# Side-chain edits in a nanobody against a DUF1653 protein

An aspartate on a strand of the target, a DUF1653 domain-containing protein from Bacillota, gathers a cluster of positive side chains from the nanobody (VHH) designed against it. An exposed leucine lies close by, and the site extends to the target's N-terminal loop.

Target sequence: MRTEEIPIGSKWRHFKGSIMEVINIATNSETLEDMVVYKHDNKLWVRPISSFLSTEDITTRSDNVTGQKYRFERIG

Starting nanobody: QVQLVESGGGLVQAGGSLRLSCAASGSISNIDKMGWYRQAPGKQRELVATIINDDRIKYADSVKGRFTISRDNAKNTVYLQMNSLKPEDTAVYYCRHRVFAGGTLTIYWGQGTQVTVSS

Predicted starting complex, target first:
């Protein structure tokens, strides 16, 4: 399993090239699921941590612009 | 530094019970969320039960009424009481602790314990 640390303020790259900044970590009050709150294109977005830290190998996806192994990779 | 160790798994007949325990090795603080996940062969890992503090609990629909999660904060230990076990509960069970400290969320996973329910 991958090591899972998500610092507030950390920078992550999506496989299509966009860069996201983690603003905070929240809990979904109904499902109790961990949610990553991040800034992209000057808007706030939320994504479940399981999706954010997915270990699905996407190396061979045709839309993988960066060549990275995972959907999101930490860059800073 | 921190390792989670599951125990209590094994082979049991359908209708039986097992109690899983998960203890953290080393001294860690600020564990606000503990939980259990399971993964059957060929399937994705799925949530079984989670507990935040002592009073916010969520179960997967498939285990409601049969499984009970609890925690002992003095021991940094989470438990899963599994009653009325079914063959479809057969999986490797993983414990998970969440620590949010110093502006960083850290997730710890155990190595897993096998639960096998025979019909």
């Amino acid at each position: 399993m991958r090591t899972e640390e998500i610092p507030i303020g950390s920078k992550w790259r999506h496989f299509k090239g966009s860069i996201m900044e983690v603003i905070n970590i929240a809990t979904n009050s109904e499902t109790l699921e961990d949610m990553v709150v991040y800034k992209h294109d000057n808007k706030l977005w939320v994504r479940p941590i399981s999706s954010f830290l997915s270990t699905e190998d996407i190396t061979t996806r045709s839309d993988n612009v960066t060549g990275q192994k995972y959907r999101f990779e930490r860059i800073g | 530094q921190v390792q989670l160790v599951e125990s209590g798994g094994g082979l049991v007949q359908a209708g039986g019970s097992l109690r899983l325990s998960c203890a953290a090795s080393g001294s860690i603080s600020n564990i606000d969320k503990m939980g259990w996940y399971r993964q059957a062969p060929g399937k994705q890992r799925e949530l079984v039960a989670t507990i935040i503090n002592d009073d916010r609990i969520k179960y997967a629909d498939s285990v409601k009424g049969r499984f009970t999660i609890s925690r002992d904060n003095a021991k940094n230990t989470v438990y899963l009481q599994m009653n009325s076990l079914k063959p479809e509960d057969t999986a490797v069970y993983y414990c998970r602790h969440r620590v949010f400290a110093g502006g960083t969320l850290t997730i710890y996973w155990g190595q897993g314990t096998q639960v096998t329910v025979s019909s």

Numbering runs sequentially along each chain and follows no antibody scheme. All structures and outcomes are computed, not measured, with each effect inferred by comparing predicted interfaces.

In the starting design, the binder's Lys33, Arg96 and Arg98 form salt bridges with that aspartate, Asp34. CDR2 surrounds the leucine, Leu32, while CDR3 runs along target residues Glu4 to Ile8. Each variant is compared with the parent, the best design up to that point.

## Glycine 103 to alanine

Gly103, in the binder's CDR3, makes a backbone-to-backbone hydrogen bond with the target's Ile8. Alanine here is predicted to destabilize the complex. The variant has no reliable pose, and since alanine can make the same backbone bond, the contacts leave the loss unexplained. The parent is kept.

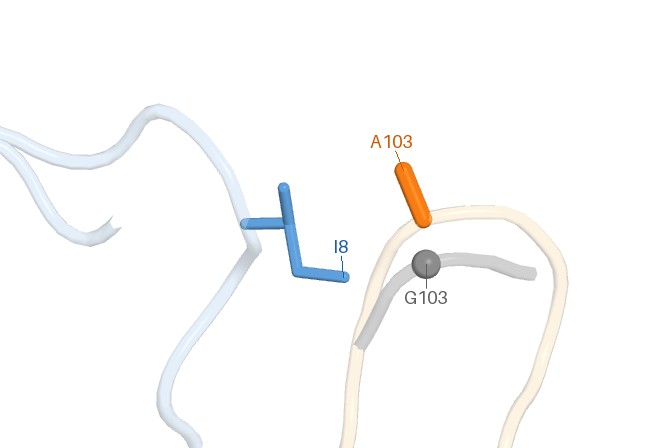
Glycine 103 to alanine beside the target's Ile8, with the old side chain gray, the new one orange and target residues blue. Dashes in these pictures mark polar contacts in a single prediction; the text goes by what most predictions agree on, which may be fewer bonds.

## Threonine 106 to alanine

Thr106 of CDR3 lies against the target's Glu5. With alanine, the nanobody is predicted to bind far worse, and the edit is dropped. No dependable placement emerges. Threonine's branched side chain favors an extended backbone, so it may help align this stretch with the target's N-terminal loop.

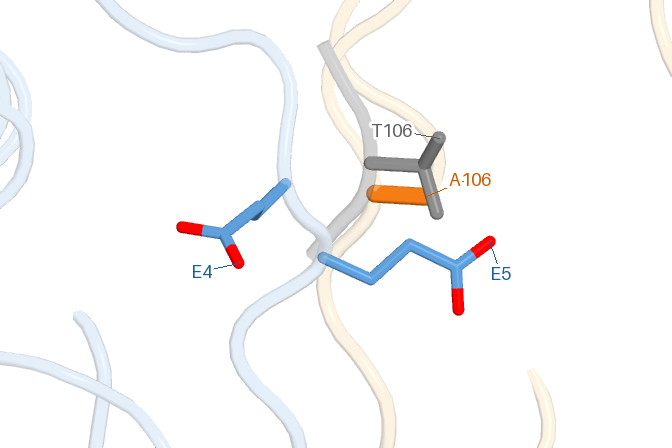
Threonine 106 to alanine, with the target's Glu4 and Glu5.

## Arginine 96 to threonine

Arg96, at the base of CDR3, forms a salt bridge with the target's Asp34. The threonine variant is predicted to bind worse and is set aside. Its pose is uncertain, but a short, neutral side chain cannot replace that charge pairing, which probably accounts for the loss.

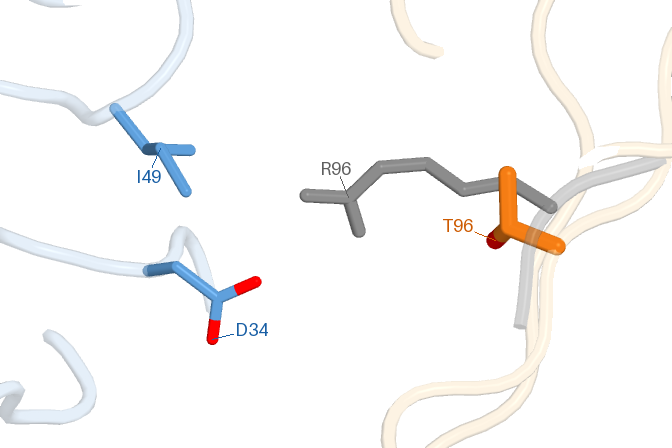
Arginine 96 to threonine, near the target's Asp34 and Ile49.

## Leucine 105 to glycine

Leu105 of CDR3 pairs its backbone with the target's Ile6 and rests its side chain on the target's Ile25. Glycine is predicted to destabilize the complex severely, so leucine stays. The variant cannot be placed with confidence. Removing the side chain likely both uncovers a hydrophobic patch and loosens the backbone that meets Ile6.

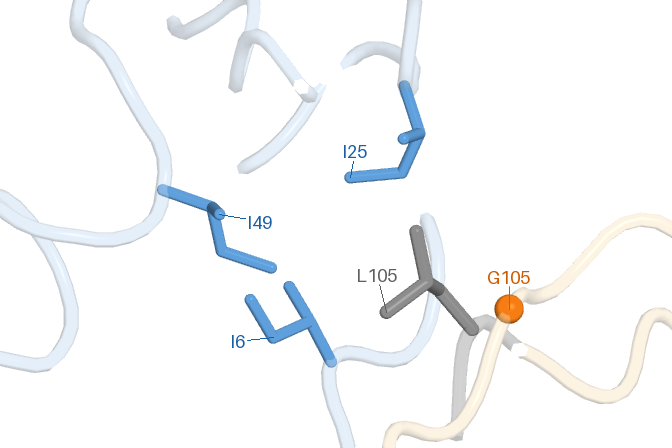
Leucine 105 to glycine, laid onto the parent's pose, with the target's Ile6, Ile25 and Ile49.

## Threonine 50 to valine

Thr50 in CDR2 touches the target's Leu32. Valine leaves predicted binding essentially unchanged and is not adopted. It touches Leu32 just as threonine does. The residues are similar in shape, which suggests that shape matters more here than the hydroxyl.

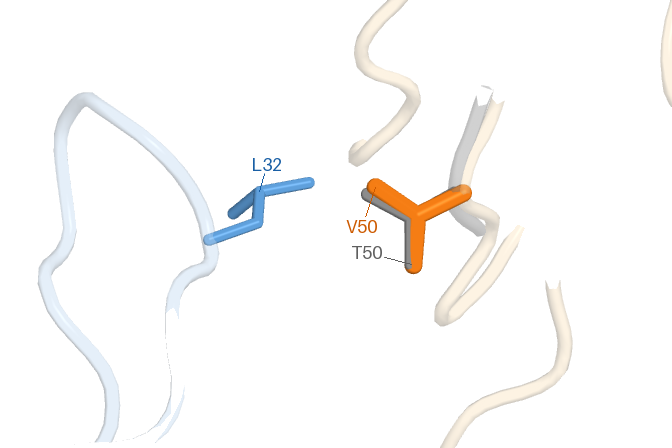
Threonine 50 to valine, against the target's Leu32.

## Lysine 58 to tyrosine

Lys58, also in CDR2, leans on the target's Leu32. Tyrosine is predicted to stabilize the complex, and this variant becomes the parent. The ring covers the target's Thr31 as well as Leu32, although the binder's Arg98 loses a hydrogen bond to the target's Thr27. A broad, flat ring plausibly buries this surface better than a flexible lysine chain.

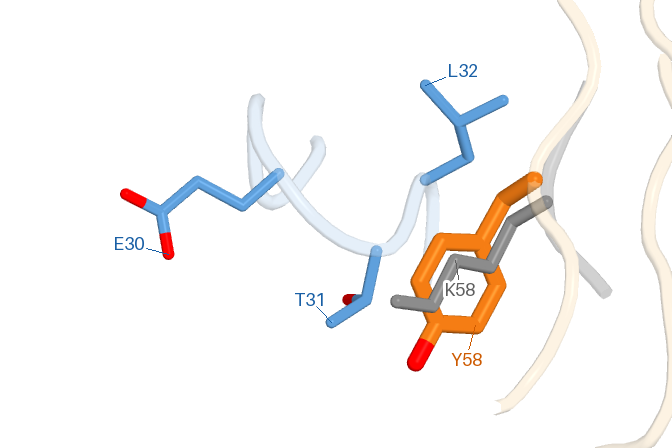
Lysine 58 to tyrosine, with the target's Glu30, Thr31 and Leu32.

## Tyrosine 58 to glutamate

The parent's Tyr58 spans the target's Thr31 and Leu32. Replacing it with glutamate gives a nanobody predicted to bind much worse, and tyrosine is retained. No trustworthy pose is found. Glutamate offers little nonpolar surface, and its charge may be unwelcome near the target's Glu30.

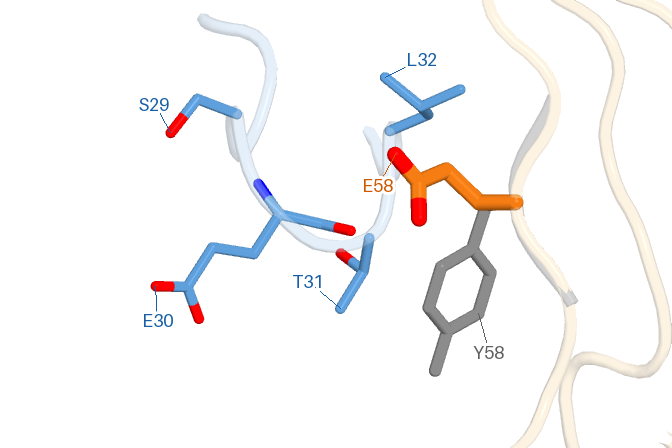
Tyrosine 58 to glutamate, laid onto the parent's pose, with target residues Ser29 to Leu32.

## Glycine 103 to leucine

In the parent carrying Tyr58, the binder's Gly103 still bonds through its backbone to the target's Ile8. A large destabilization is predicted for leucine, which is discarded. The pose is again unreliable, so the cause is unclear. Placing a hydrophobic side chain near an isoleucine evidently does not guarantee a predicted gain.

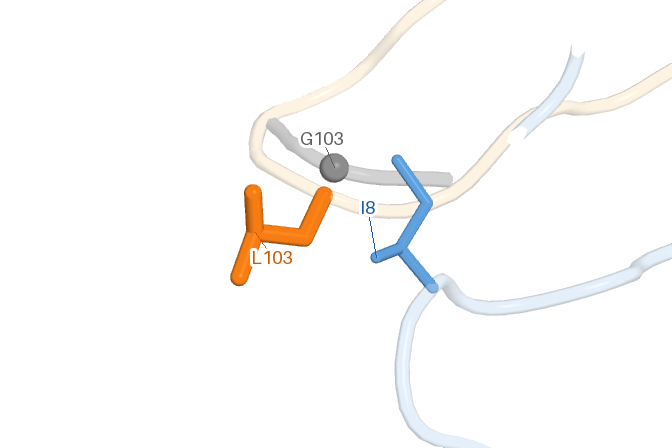
Glycine 103 to leucine, beside the target's Ile8.

## Isoleucine 107 to threonine

Ile107 of CDR3 makes a backbone hydrogen bond with the target's Glu4 and contacts the target's Ile49. The threonine variant is predicted to bind far worse, leaving the parent in place. It has no well-defined pose. Threonine keeps the branching but has a shorter reach, which may matter, though there are no modelled contacts to confirm it.

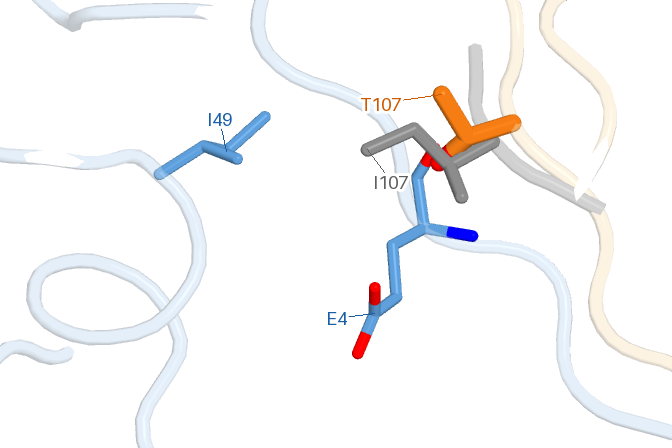
Isoleucine 107 to threonine, laid onto the parent's pose, with the target's Glu4 and Ile49.

## Tyrosine 58 to leucine

Here leucine replaces the binder's Tyr58 over the target's Thr31 and Leu32. The edit is predicted to destabilize the complex and is not kept. Leucine still touches both residues, but the binder's Arg56 slips off Leu32. Elsewhere, Arg98 regains its bond to the target's Thr27, and Ile107 touches the target's Glu4. Hydrophobicity alone seems insufficient, and the ring may simply fit this surface better.

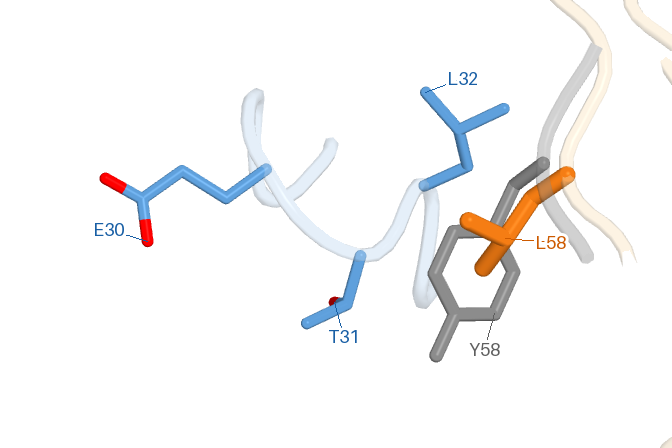
Tyrosine 58 to leucine, with the target's Glu30, Thr31 and Leu32.

## Threonine 106 to aspartate

The binder's Thr106 again sits against the target's Glu5. Predicted binding is much worse with aspartate, so threonine remains. The variant finds no convincing placement. A carboxylate near the target's Glu4 and Glu5 is probably repelled, and aspartate, like alanine, lacks threonine's preference for an extended backbone.

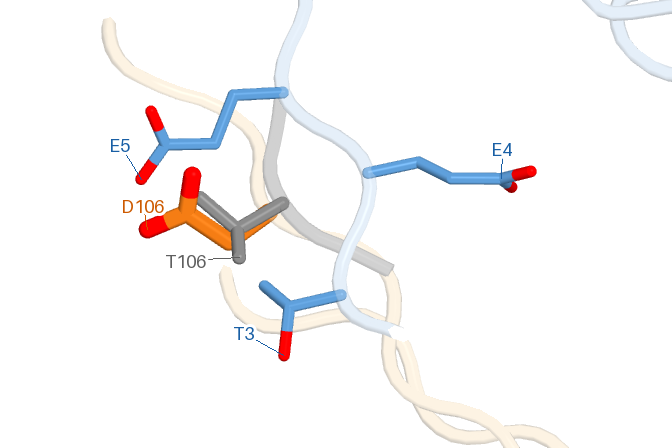
Threonine 106 to aspartate, laid onto the parent's pose, with the target's Thr3, Glu4 and Glu5.

## Arginine 98 to valine

Arg98 of CDR3 lies against the target's Asp34 and forms a salt bridge with it. Valine is predicted to destabilize the complex and is passed over. It only grazes Asp34. The binder's Ile107 gains contact with the target's Ile6, while its Tyr108 leaves the target's Thr3. As at position 96, the missing charge pair is the likely cause.

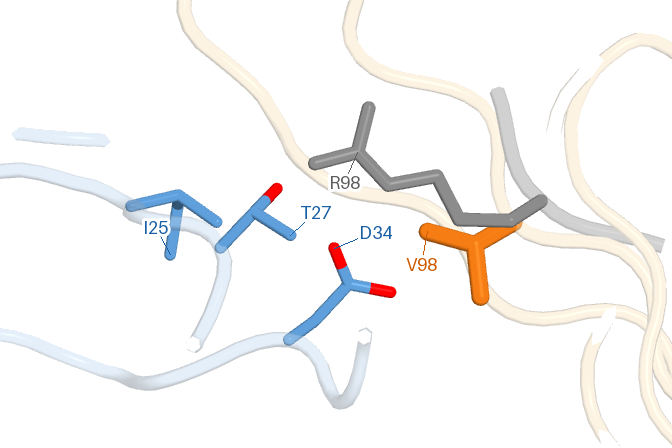
Arginine 98 to valine, with the target's Ile25, Thr27 and Asp34.

## Isoleucine 57 to valine

Ile57 of CDR2 only brushes the target's Leu32. The valine variant is predicted to bind about as well as the parent, which is kept. Valine is equally peripheral, and the binder's Arg56 loses its contact with Leu32. Trimming a side chain at the margin apparently matters little.

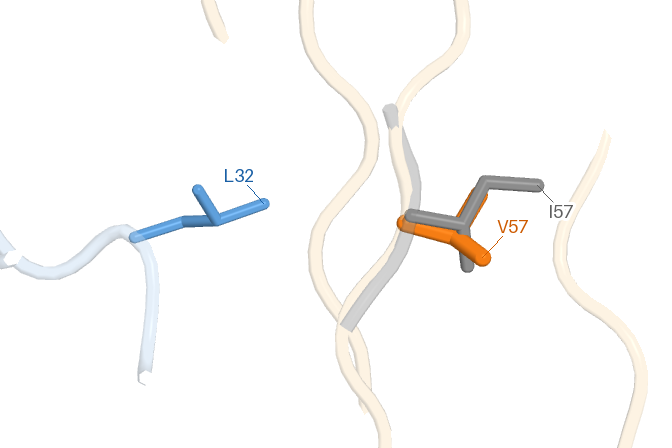
Isoleucine 57 to valine, near the target's Leu32.

## Phenylalanine 100 to tyrosine

Phe100 of CDR3 nestles against the target's Ile8 and Ile25. Tyrosine is predicted to destabilize the complex greatly, and the parent stands. The variant's pose is unresolved. Its only addition is a hydroxyl, which may be crowded or lack a hydrogen-bond partner beside these isoleucines.

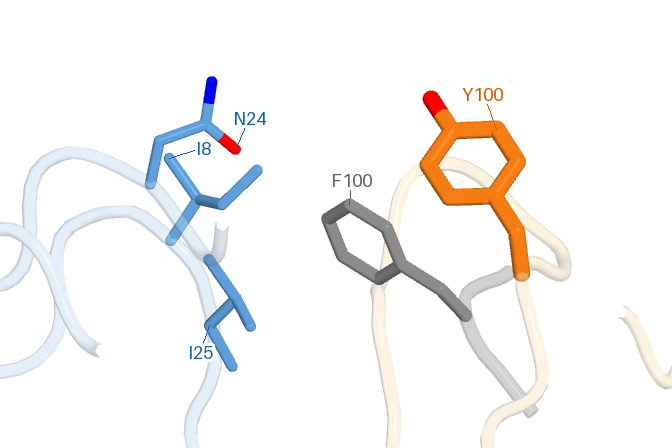
Phenylalanine 100 to tyrosine, with the target's Ile8, Asn24 and Ile25.

## Isoleucine 107 to glutamine

The binder's Ile107 meets the target's Glu4 through its backbone and Ile49 through its side chain. With glutamine, the nanobody is predicted to bind better, and it becomes the new parent. Gln107 exchanges those contacts for a hydrogen bond to the backbone of the target's Arg2.

The surroundings shift too. The binder's Tyr37 now touches the target's Met1, Trp109 takes over from Tyr108 at the target's Thr3, and Lys33 settles on the target's Thr27. Glutamine probably has the reach that threonine lacks, letting a polar group hold the N-terminus near the framework.

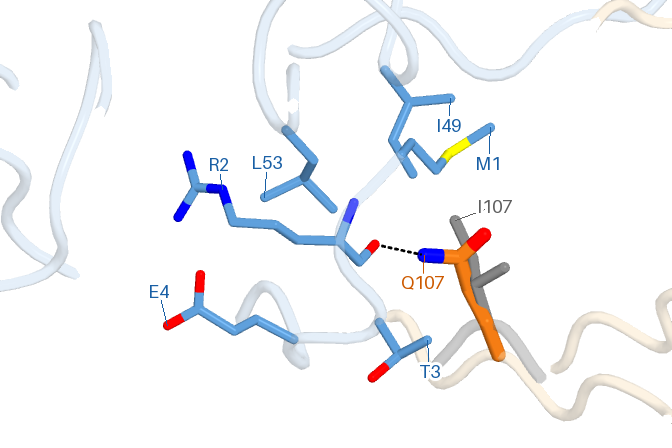
Isoleucine 107 to glutamine, with the target's Met1 to Glu4, Ile49 and Leu53.

## Phenylalanine 100 to threonine

In the new parent, the binder's Phe100 still covers the target's Ile8 and Ile25. Threonine is predicted to bind far worse and is not carried forward. It makes no lasting contact with the target, and the binder's Lys33 loses its hydrogen bond and packing with the target's Thr27. Taken with tyrosine, this suggests that the patch needs a side chain both large and fully nonpolar.

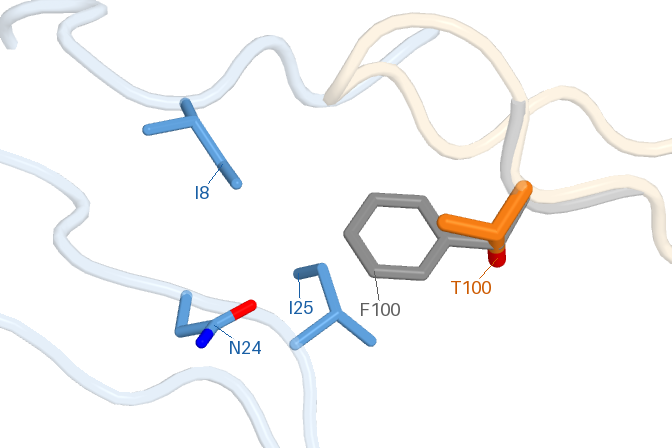
Phenylalanine 100 to threonine, with the target's Ile8, Asn24 and Ile25.

## Glycine 103 to lysine

Lysine now replaces the binder's Gly103, the backbone partner of the target's Ile8. No appreciable change in stability is predicted, and glycine is retained. Lys103 preserves the backbone bond and also lies against Ile8. The binder's Gln107 gains hydrogen bonds to the target's Glu4, while Lys33 leaves the target's Thr27 and Tyr37 leaves its Met1.

Glycine is therefore not strictly required in the model. The contacts do not explain why lysine is tolerated when alanine and leucine are not, and those edits were made in different parents.

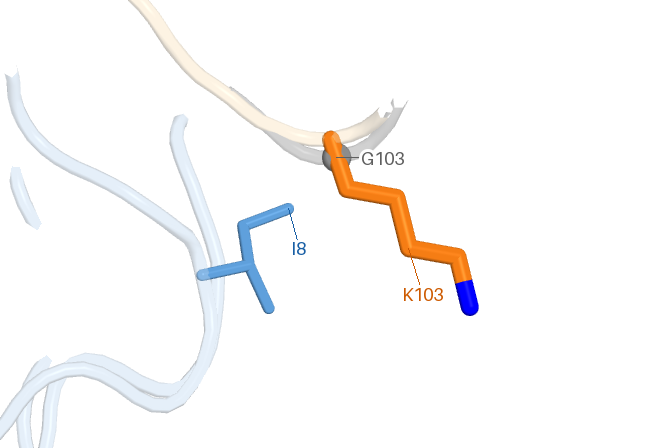
Glycine 103 to lysine, beside the target's Ile8.

## Glutamine 107 to proline

The binder's Gln107 hydrogen-bonds to the backbone of the target's Arg2. Proline is predicted to destabilize the complex sharply, so glutamine stays. Pro107 touches the target's Thr3 and Ile49 but loses the bond to Arg2. The binder's Tyr37 also parts from the target's Met1, and Lys33 stops packing against its Thr27. Proline cannot donate a hydrogen bond, and its rigid ring may distort this end of CDR3.

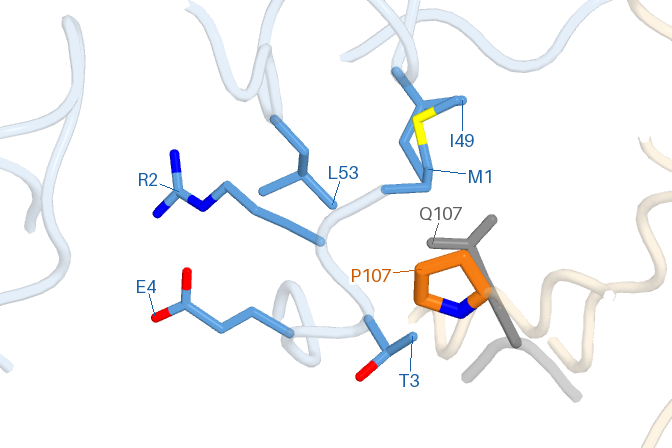
Glutamine 107 to proline, with the target's Met1 to Glu4, Ile49 and Leu53.

## The resulting design and the target's preferences

The best design overall carries lysine 58 to tyrosine and isoleucine 107 to glutamine. It is predicted to bind far better than the starting nanobody, with moderate confidence in the modelled interface.

Final nanobody: QVQLVESGGGLVQAGGSLRLSCAASGSISNIDKMGWYRQAPGKQRELVATIINDDRIYYADSVKGRFTISRDNAKNTVYLQMNSLKPEDTAVYYCRHRVFAGGTLTQYWGQGTQVTVSS

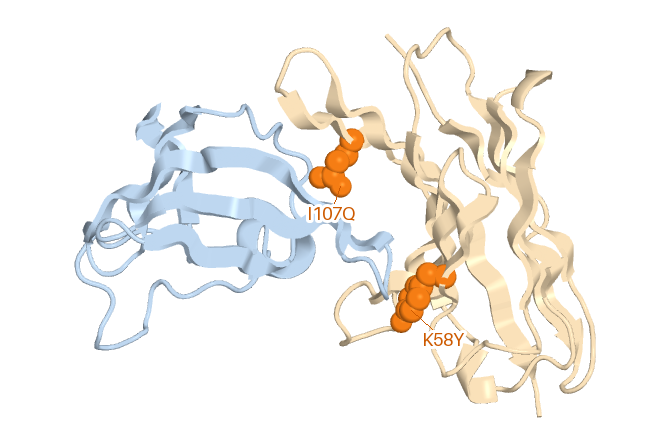
The whole final complex, with the target pale blue, the binder pale orange and the side chains that differ from the start as orange spheres.

The predictions favor positive charge around the target's Asp34, supplied by the binder's Arg96, Arg98 and the untested Lys33. Short, neutral replacements for either arginine are disfavored. Over the target's Thr31 and Leu32, tyrosine is the best residue tried at binder position 58, and glutamate is one to avoid. Binder positions 50 and 57 accept conservative changes.

The target's Ile8 and Ile25 call for large nonpolar partners, with Phe100 covering both and Leu105 resting on Ile25. Shrinking either binder residue, or adding a hydroxyl to the ring, carries a large predicted cost.

Along the target's N-terminal loop, the predictions favor preserving the backbone pairing at binder positions 103 and 105. Position 103 accepts glycine or lysine, whereas alanine and leucine fare worse. Position 106 prefers threonine to alanine or aspartate. At position 107, they favor a long polar side chain that can reach the target's backbone, as glutamine does, and disfavor threonine and proline.